# Fitting a nanobody to a helical face on a cysteine-rich VLP domain

This site posed a mixed chemical problem. Small and aliphatic side chains lay among acidic ones on a helical face, beside a loop carrying both charges. A binder had to cover the nonpolar patch without stranding the charged groups around it.

The target was a cysteine-rich VLP domain-containing protein from Eubacteriales, possibly just one domain of it. All structures and effects on binding below were a model's educated guesses, and none was measured.

Target: MDIRCKRCLLREMANEDMYHRIQRTIDAIPPKLRCSKVEYDARLALCKECEKLIGGMCRVCGCFVEVRAAKKSEHCPGIPRRWDGL

Starting nanobody: DVQLQASGGGSVQAGGSLRLSCVASQNISRFTVAGWYRQVPGSQRERVALIYKDSAAYAGSVEGRFTISRDNAKNSIYLQMNNLKPEDSAVYYCRAYRRGSYWGQGTQVTVSS

Predicted starting complex, target first:
């Protein structure tokens, strides 16, 4: 998949298979370890303003931000961090 | 470019209340996320509250006692702190994000037993 959408989340792209895979990964996170909806949406909003977000992936870690941001204890991999672990 | 001015800190007895204010030099409606952090000397800054659109989230240690809000007409973000405890003593900082983040200067909150 040649994803060149700058500052796009996976949910904003026409890739239904990948979106479902990511959603299953998020749903597999134990509820106690997941962010609340407000925290999650805030983290994603910060990622969407970051130049490192390309095609749903952060160029710093090579990970889908929709997965990483869903984990409560994770933090933005960038320097300086745009959001912190909880 | 963007300046944030925090105020409202002070000394109170446990169980008391304080209201922190953070005034922005630009329209606060342009910030994607805003929040309040606190820091005890020797520790990392800890996020206490954030506001995103019309929703707020809180650190577990302050939930039910603190309320973050914003007033776009006054270009301000507030933290209402009720039922304060000695462990809430810290320097409090506001933070706002627009293509990067901006920090206010700290305001000291001291809660005595």
């Amino acid at each position: 998949m040649d994803i060149r959408c700058k500052r796009c989340l996976l949910r904003e792209m026409a890739n239904e298979d990948m979106y479902h895979r990511i959603q299953r990964t998020i749903d597999a996170i134990p509820p106690k370890l997941r962010c609340s909806k407000v925290e999650y949406d805030a983290r994603l909003a910060l990622c969407k303003e970051c130049e490192k977000l390309i095609g749903g992936m952060c160029r710093v870690c090579g990970c889908f931000v929709e997965v990483r941001a869903a984990k409560k204890s994770e933090h933005c991999p960038g320097i300086p961090r745009r959001w912190d672990g909880l | 470019d963007v300046q944030l001015q925090a105020s409202g800190g002070g000394s109170v007895q446990a169980g008391g209340s304080l209201r922190l204010s953070c005034v922005a030099s630009q329209n606060i409606s342009r910030f994607t996320v805003a929040g309040w952090y606190r820091q005890v000397p020797g520790s990392q800054r800890e996020r206490v509250a954030l506001i995103y659109k019309d929703s707020a989230a809180y650190a577990g240690s302050v939930e039910g006692r603190f309320t973050i809000s914003r007033d776009n007409a006054k270009n301000s973000i507030y933290l209402q702190m009720n039922n304060l405890k000695p462990e809430d003593s810290a320097v409090y900082y506001c933070r706002a994000y627009r293509r990067g983040s901006y920090w206010g200067q700290g305001t000291q909150v001291t809660v005595s037993s």

Numbering runs sequentially along each chain, with no antibody scheme. Target residues are always labelled as such, and all others belong to the nanobody. Each mutant was compared with the parent sequence, meaning the best design up to that point.

## 1. Thr32 to His, Arg99 to Asp

Thr32 in CDR1 touched target Ala45 and hydrogen-bonded to target Glu49. Arg99 in CDR3 bonded to that glutamate through its backbone, but sat near the like charge of target Arg7. With both replacements, the mutant was predicted to bind far worse. No reliable binding arrangement emerged. Histidine may have been too bulky, or aspartate too close to the glutamate.

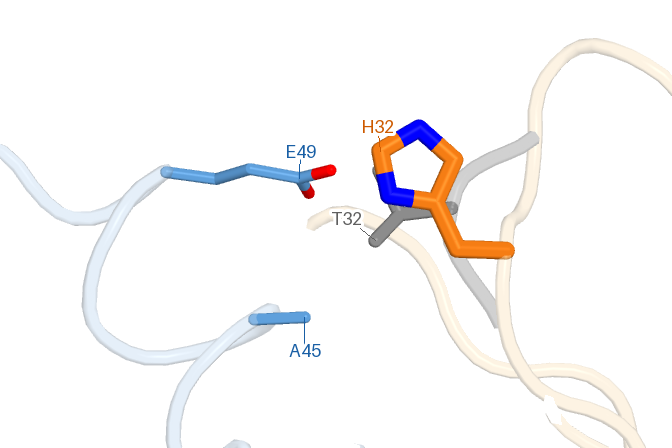
Thr32 to His beside target Ala45 and Glu49, with the old side chain gray, the new one orange and target residues blue. These views use one predicted model apiece and draw its polar contacts as dashes; the text follows the consensus of the predictions, so the two can differ.

## 2. Ser55 to Trp, Arg95 to Gln

Ser55 in CDR2 rested on target Val38, while Arg95 in CDR3 grazed target Arg81, Arg82 and Asp84. Placed in the parent sequence, the pair shifted predicted binding very unfavorably. The model could not place this mutant with confidence. Tryptophan perhaps needed too much room, and glutamine gave up a positive charge near the target aspartate.

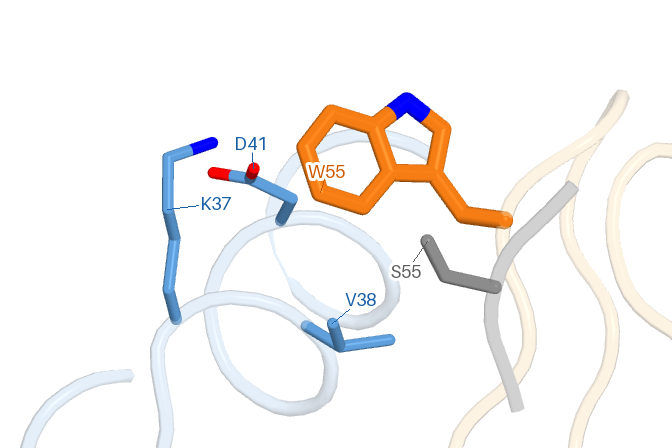
Ser55 to Trp near target Lys37, Val38 and Asp41.

## 3. Tyr52 to Thr, Ala57 to Asn

In CDR2, Tyr52 lay across target Asp41, Ala42 and Ala45, and Ala57 touched target Val38. The computed effect on binding was a large reduction. The docking became uncertain. Alanines leave a helix surface flat enough for a ring to lie on, and threonine probably could not cover it, though the polar Asn57 may also have hurt.

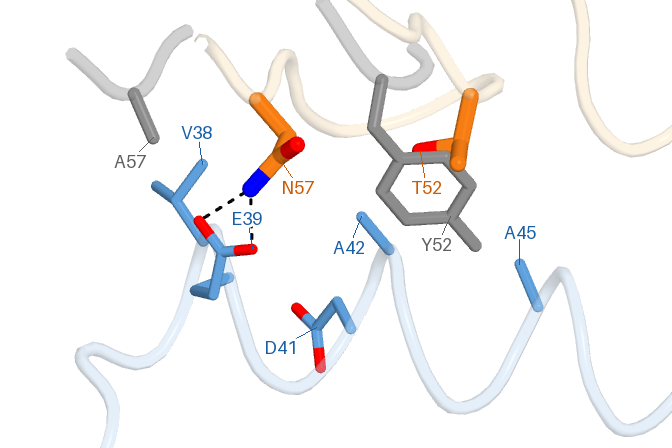
Tyr52 to Thr and Ala57 to Asn near target Val38, Asp41, Ala42 and Ala45.

## 4. Arg99 to Gly, Gly100 to Leu

Arg99 had its backbone bond to target Glu49 and its charge near target Arg7, while Gly100 made no lasting contact. With these replacements, the nanobody was predicted to bind better, and this became the parent sequence. Gly99 kept the bond without the repulsion, and Leu100 reached target Pro80. Either the relief or the new nonpolar contact could have helped.

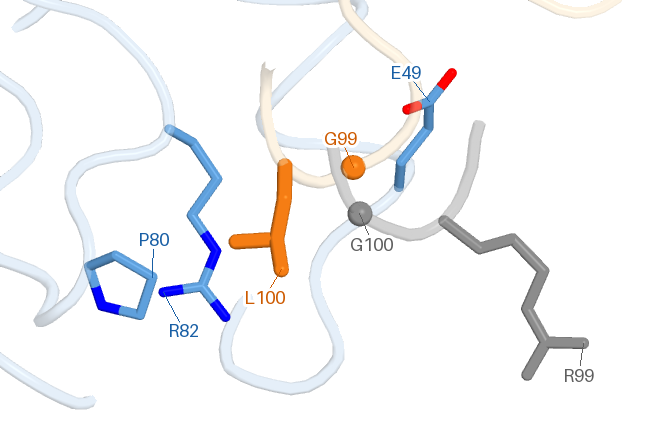
Arg99 to Gly and Gly100 to Leu with target Glu49, Pro80 and Arg82.

## 5. Val33 to Asp, Leu50 to Trp

Val33 in CDR1 sat against target Ala42 and Leu46, and Leu50 in CDR2 also met target Ala42. These replacements moved modelled binding sharply for the worse. No trustworthy complex was found. Burying a carboxylate against nonpolar groups is costly, and tryptophan may have crowded the same patch.

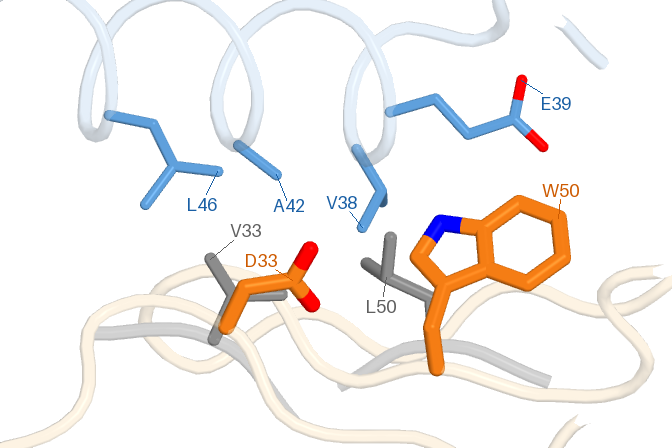
Val33 to Asp and Leu50 to Trp, overlaid on the parent's pose, near target Glu39, Ala42 and Leu46.

## 6. Tyr52 to Pro, Ala57 to Arg, Arg98 to Gly

Tyr52 covered target Asp41, Ala42 and Ala45, Ala57 now touched target Val38 and Glu39, and Arg98 brushed target Glu49. The predicted effect was a steep drop in binding. The mutant had no dependable pose. Losing the ring was one plausible cause, and proline and glycine could also have altered the loop shapes.

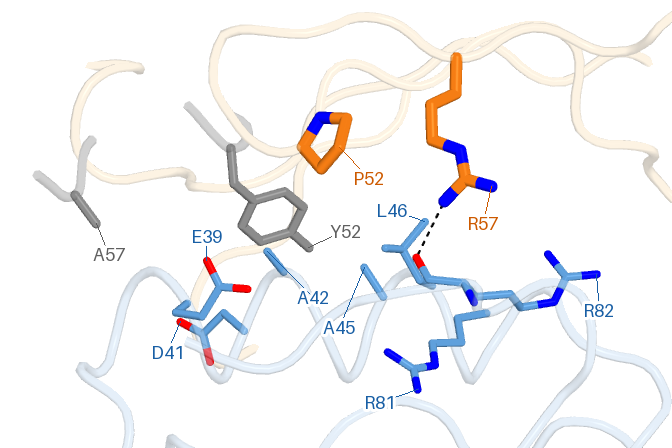
Tyr52 to Pro and Ala57 to Arg with target residues including Glu39, Asp41, Ala42 and Ala45.

## 7. Val33 to Pro, Tyr52 to Gly, Arg95 to Glu

Val33 and Tyr52 covered the target's nonpolar patch around Ala42, and Arg95 by now formed a salt bridge with target Asp84. With all three replaced, binding was expected to be much weaker. The nanobody docked differently: Pro33 met target Ile54 and Met57, Gly52 skimmed target Met57 and Gly62, and Glu95 paired with target Arg4. Stripping the packing and reversing a charge presumably left too little to hold the original position.

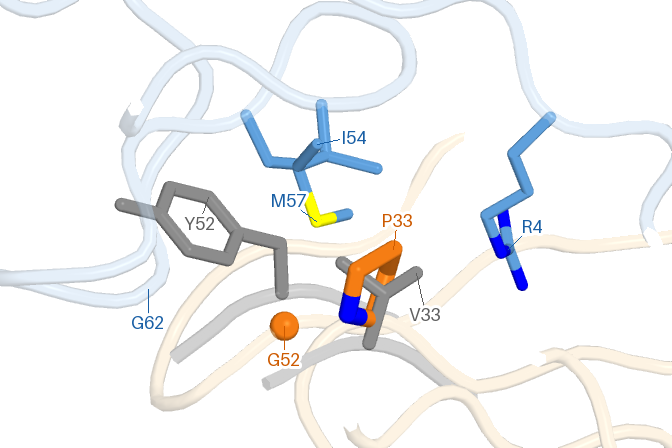
Val33 to Pro and Tyr52 to Gly, with the binders superimposed, near target Arg4, Ile54, Met57 and Gly62.

## 8. Ala57 to Thr, Gly99 to Phe

Ala57 touched target Val38 and Glu39, and Gly99 made the backbone bond to target Glu49. In the parent sequence, this pair shifted computed binding unfavorably. Phe99 kept the bond but added no packing, Thr57 retained only target Val38, and Leu50 lost target Ala42. The branched threonine may have nudged CDR2 off the helix.

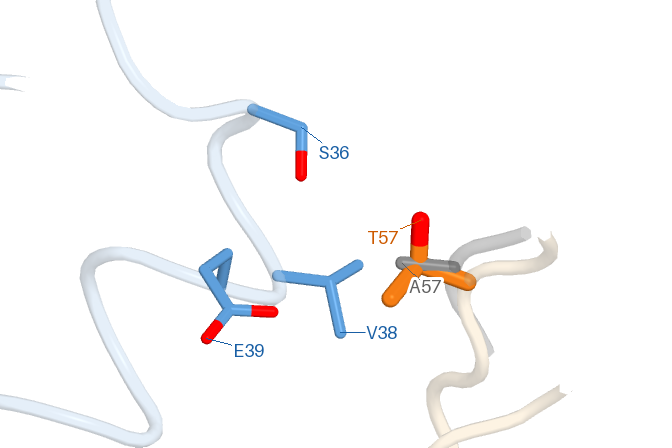
Ala57 to Thr beside target Ser36, Val38 and Glu39.

## 9. Tyr97 to Leu, Gly99 to Lys

Tyr97 in CDR3 leaned on target Leu46, and Gly99 bonded to target Glu49. The predicted effect was about neutral, so the parent sequence stayed. Leu97 touched target Leu46 and Arg82. Lys99 approached target Arg7 and switched its backbone bond to target Arg82. Thr32 lost its hydrogen bond, and Leu100 left target Pro80. Gains and losses may have balanced, and a ring at 97 seemed dispensable.

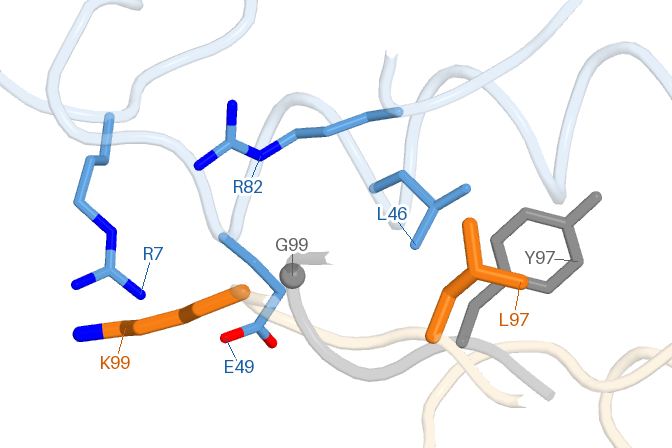
Tyr97 to Leu and Gly99 to Lys with target Arg7, Leu46, Glu49 and Arg82.

## 10. Leu50 to Ile, Arg98 to Lys

Leu50 rested on target Ala42, and Arg98 only grazed target Glu49. With these two conservative replacements, the mutant was predicted to bind better and became the parent sequence. Ile50 lay against target Glu39, and Lys98 formed a salt bridge with target Glu49. Lysine's compact charged tip may have fitted better than arginine's broad one, though isoleucine could have shared the credit.

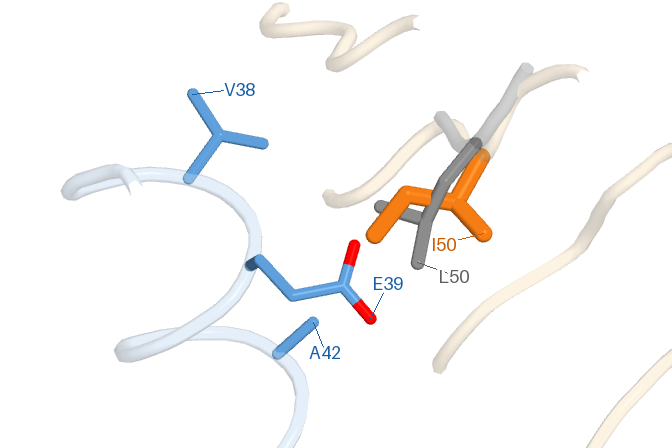
Leu50 to Ile near target Val38, Glu39 and Ala42.

## 11. Tyr52 to Leu, Ser55 to Thr

Tyr52 spanned target Asp41, Ala42 and Ala45, and Ser55 touched target Val38. Introducing the pair shifted predicted binding strongly downward. Thr55 kept its contact, but Leu52 fell short of target Ala45, which Thr32 picked up. The Lys98 salt bridge also vanished. Nonpolar character alone apparently could not stand in for the ring's reach.

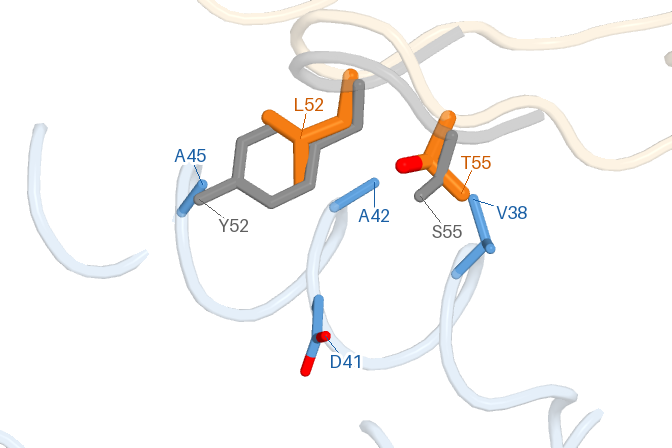
Tyr52 to Leu and Ser55 to Thr with target Val38, Asp41, Ala42 and Ala45.

## 12. Val33 to Leu, Gly99 to Tyr

Val33 contacted target Ala42 and Leu46, and Gly99 bonded to target Glu49. The modelled effect was a large loss of binding. Yet those contacts survived, Tyr99 added packing on target Glu49, and only the Leu100 contact with target Pro80 disappeared. The contacts did not explain so large a drop.

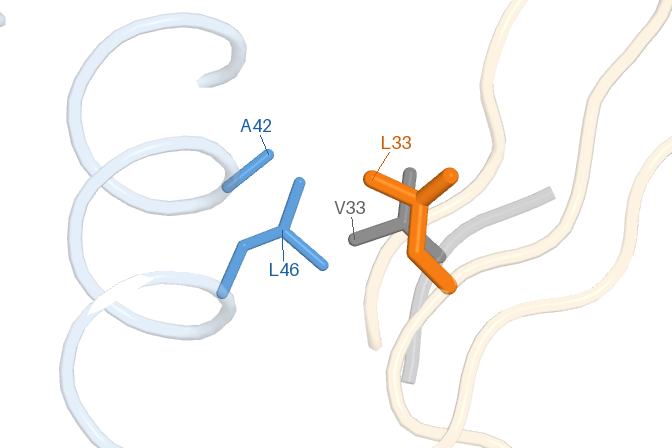
Val33 to Leu against target Ala42 and Leu46.

## 13. Ile28 to Val, Ala56 to Thr, Lys98 to Arg

Ile28 had no consistent contact, Ala56 brushed target Val38, and Lys98 paired with target Glu49. With these replacements, binding was predicted to be worse. Val28 and Thr56 behaved like their predecessors, but Arg98 lost the salt bridge. Gly99 gained a backbone bond to target Arg82, and Leu100 left target Pro80. This supported a preference for lysine at 98 without isolating it.

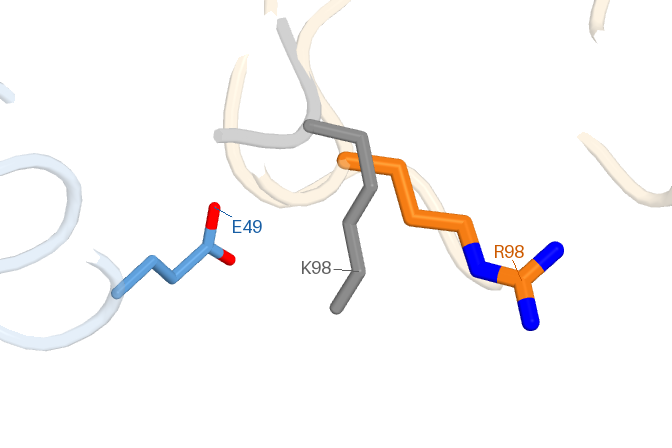
Lys98 to Arg beside target Glu49.

## 14. Thr32 to Asn, Tyr52 to Leu

Thr32 now touched target Leu46 and hydrogen-bonded to target Glu49, while Tyr52 lay over target Asp41, Ala42 and Ala45. Together, the replacements pushed computed binding far below the parent's. The model found no convincing placement. Asparagine can hydrogen-bond but lacks threonine's methyl group, so two neighboring contacts may have weakened at once.

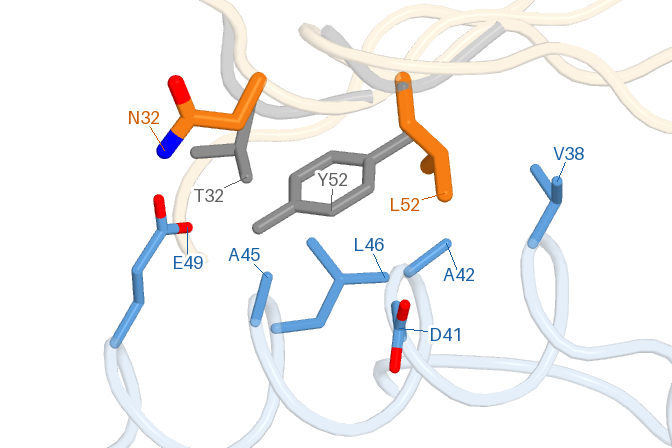
Thr32 to Asn and Tyr52 to Leu, overlaid on the parent's pose, near target Asp41, Ala42, Leu46 and Glu49.

## 15. Thr32 to Arg, Val33 to Trp

Both old residues touched target Leu46, with Thr32 also reaching target Glu49 and Val33 target Ala42. The expected effect on binding was a severe reduction. The complex could not be modelled reliably. Arginine suited the glutamate in charge, but there was probably no room for two large side chains so near the helix.

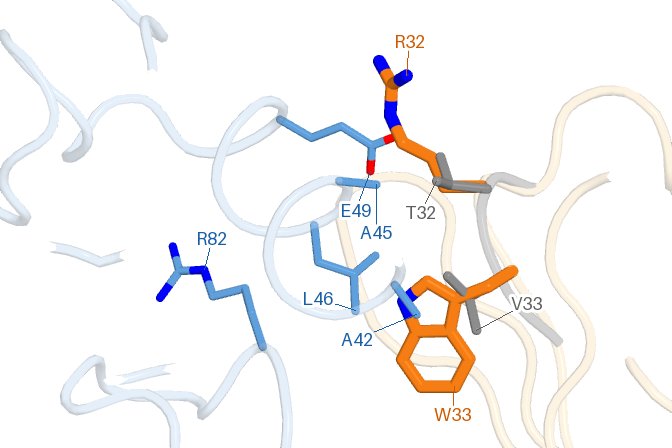
Thr32 to Arg and Val33 to Trp, overlaid on the parent's pose, near target Ala42, Leu46 and Glu49.

## 16. Tyr52 to Glu, Ser55 to Asp

Tyr52 covered target Asp41 and the two target alanines, and Ser55 met target Val38. With both made acidic, the nanobody was predicted to bind far worse. No credible pose remained. Besides losing the ring, the mutant presumably suffered from presenting carboxylates to an already acidic helix.

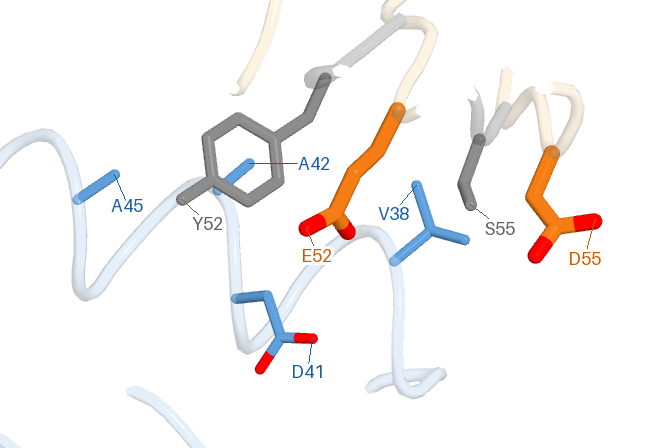
Tyr52 to Glu and Ser55 to Asp near target Val38, Asp41, Ala42 and Ala45.

## 17. Thr32 to Phe, Gly99 to Arg

Thr32 touched target Leu46, and both old residues hydrogen-bonded to target Glu49. This pair shifted modelled binding heavily in the unfavorable direction. Phe32 made no stable contact, and Arg99 sat near target Arg7 with its backbone bonded to target Arg82. Lys98 kept only packing on target Glu49, while Ala57 and Leu100 lost their contacts with target Val38 and Pro80. Giving up all three polar links to the glutamate was the likely cost.

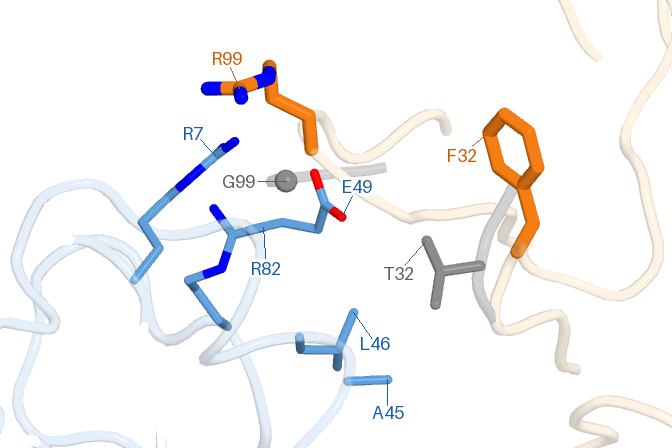
Thr32 to Phe and Gly99 to Arg with target Arg7, Leu46, Glu49 and Arg82.

## 18. Ile50 to Lys, Tyr97 to Trp

Ile50 lay against target Glu39, and Tyr97 against target Leu46. The predicted effect was roughly neutral, and the parent sequence was kept. Both contacts persisted, while Lys50 added a salt bridge to target Glu39 and Trp97 a hydrogen bond to the backbone of target Arg82. These bonds may only have repaid the cost of shedding water, and framework Arg47 already paired with that glutamate.

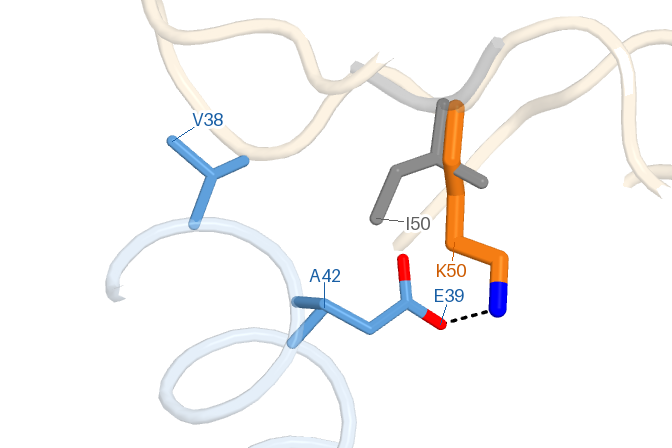
Ile50 to Lys near target Val38, Glu39 and Ala42.

## 19. Ala34 to Leu, Ala56 to Thr, Tyr97 to Glu

Ala34 had no steady contact, Ala56 grazed target Val38, and Tyr97 touched target Leu46. With these replacements, the mutant was predicted to bind better and became the parent sequence. Each new residue kept its predecessor's contact pattern. Arg95 gained a hydrogen bond to the backbone of target Arg81, and Leu100 left target Pro80. Glu97 might have suited the nearby target arginines, or Leu34 might have steadied the nanobody, but the contacts did not settle it.

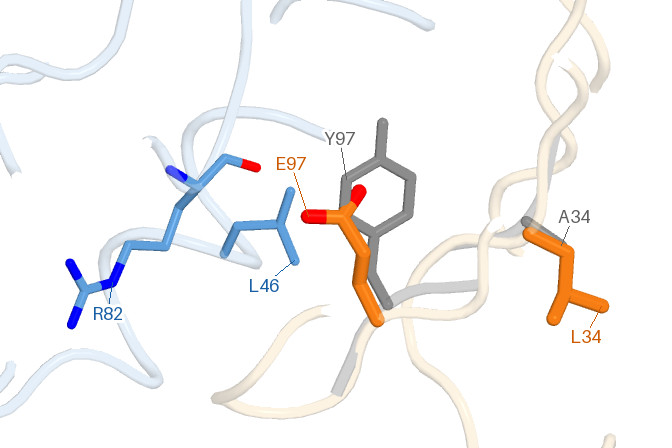
Tyr97 to Glu and Ala34 to Leu with target Leu46 and Arg82.

## What the predictions favored

Mutant 19 was the best overall, carrying the replacements from mutants 4, 10 and 19. It had a confidently modelled interface and was predicted to bind far better than the start.

Final nanobody: DVQLQASGGGSVQAGGSLRLSCVASQNISRFTVLGWYRQVPGSQRERVAIIYKDSTAYAGSVEGRFTISRDNAKNSIYLQMNNLKPEDSAVYYCRAEKGLSYWGQGTQVTVSS

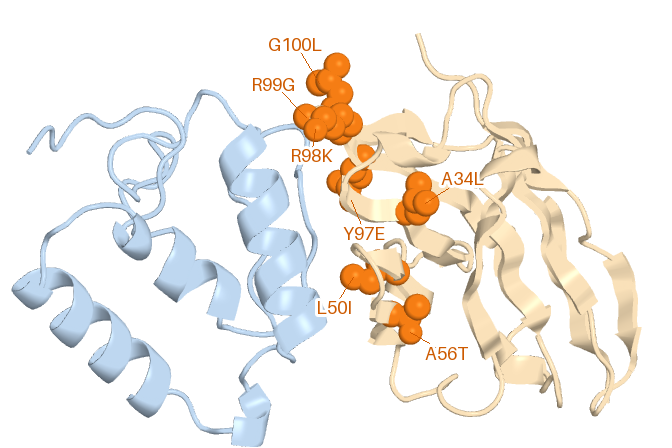
The whole final complex, with the target pale blue, the binder pale orange and side chains that differ from the start as orange spheres.

The predictions favored close, flat coverage of the helix: compact Thr32 and Val33 against target Leu46, the Tyr52 ring over target Asp41, Ala42 and Ala45, and small residues at 55 and 57 beside target Val38. Every mutant that altered one of these fared worse, although none was changed alone.

Around that patch, the model favored polar partners for the target's acids. Target Glu49 took the Thr32 hydroxyl, the Gly99 backbone and the Lys98 amine, while Arg47 paired with target Glu39 and Arg95 with target Asp84. Position 97 was permissive, accepting leucine, tryptophan or glutamate against target Leu46, and position 50 took isoleucine or lysine beside target Glu39.

The things to avoid, on these predictions, were extra bulk at 32 and 33, loss of the ring at 52, acidic side chains facing the helix from 33, 52 or 55, and replacements that pulled the polar partners away from target Glu49 with nothing in return.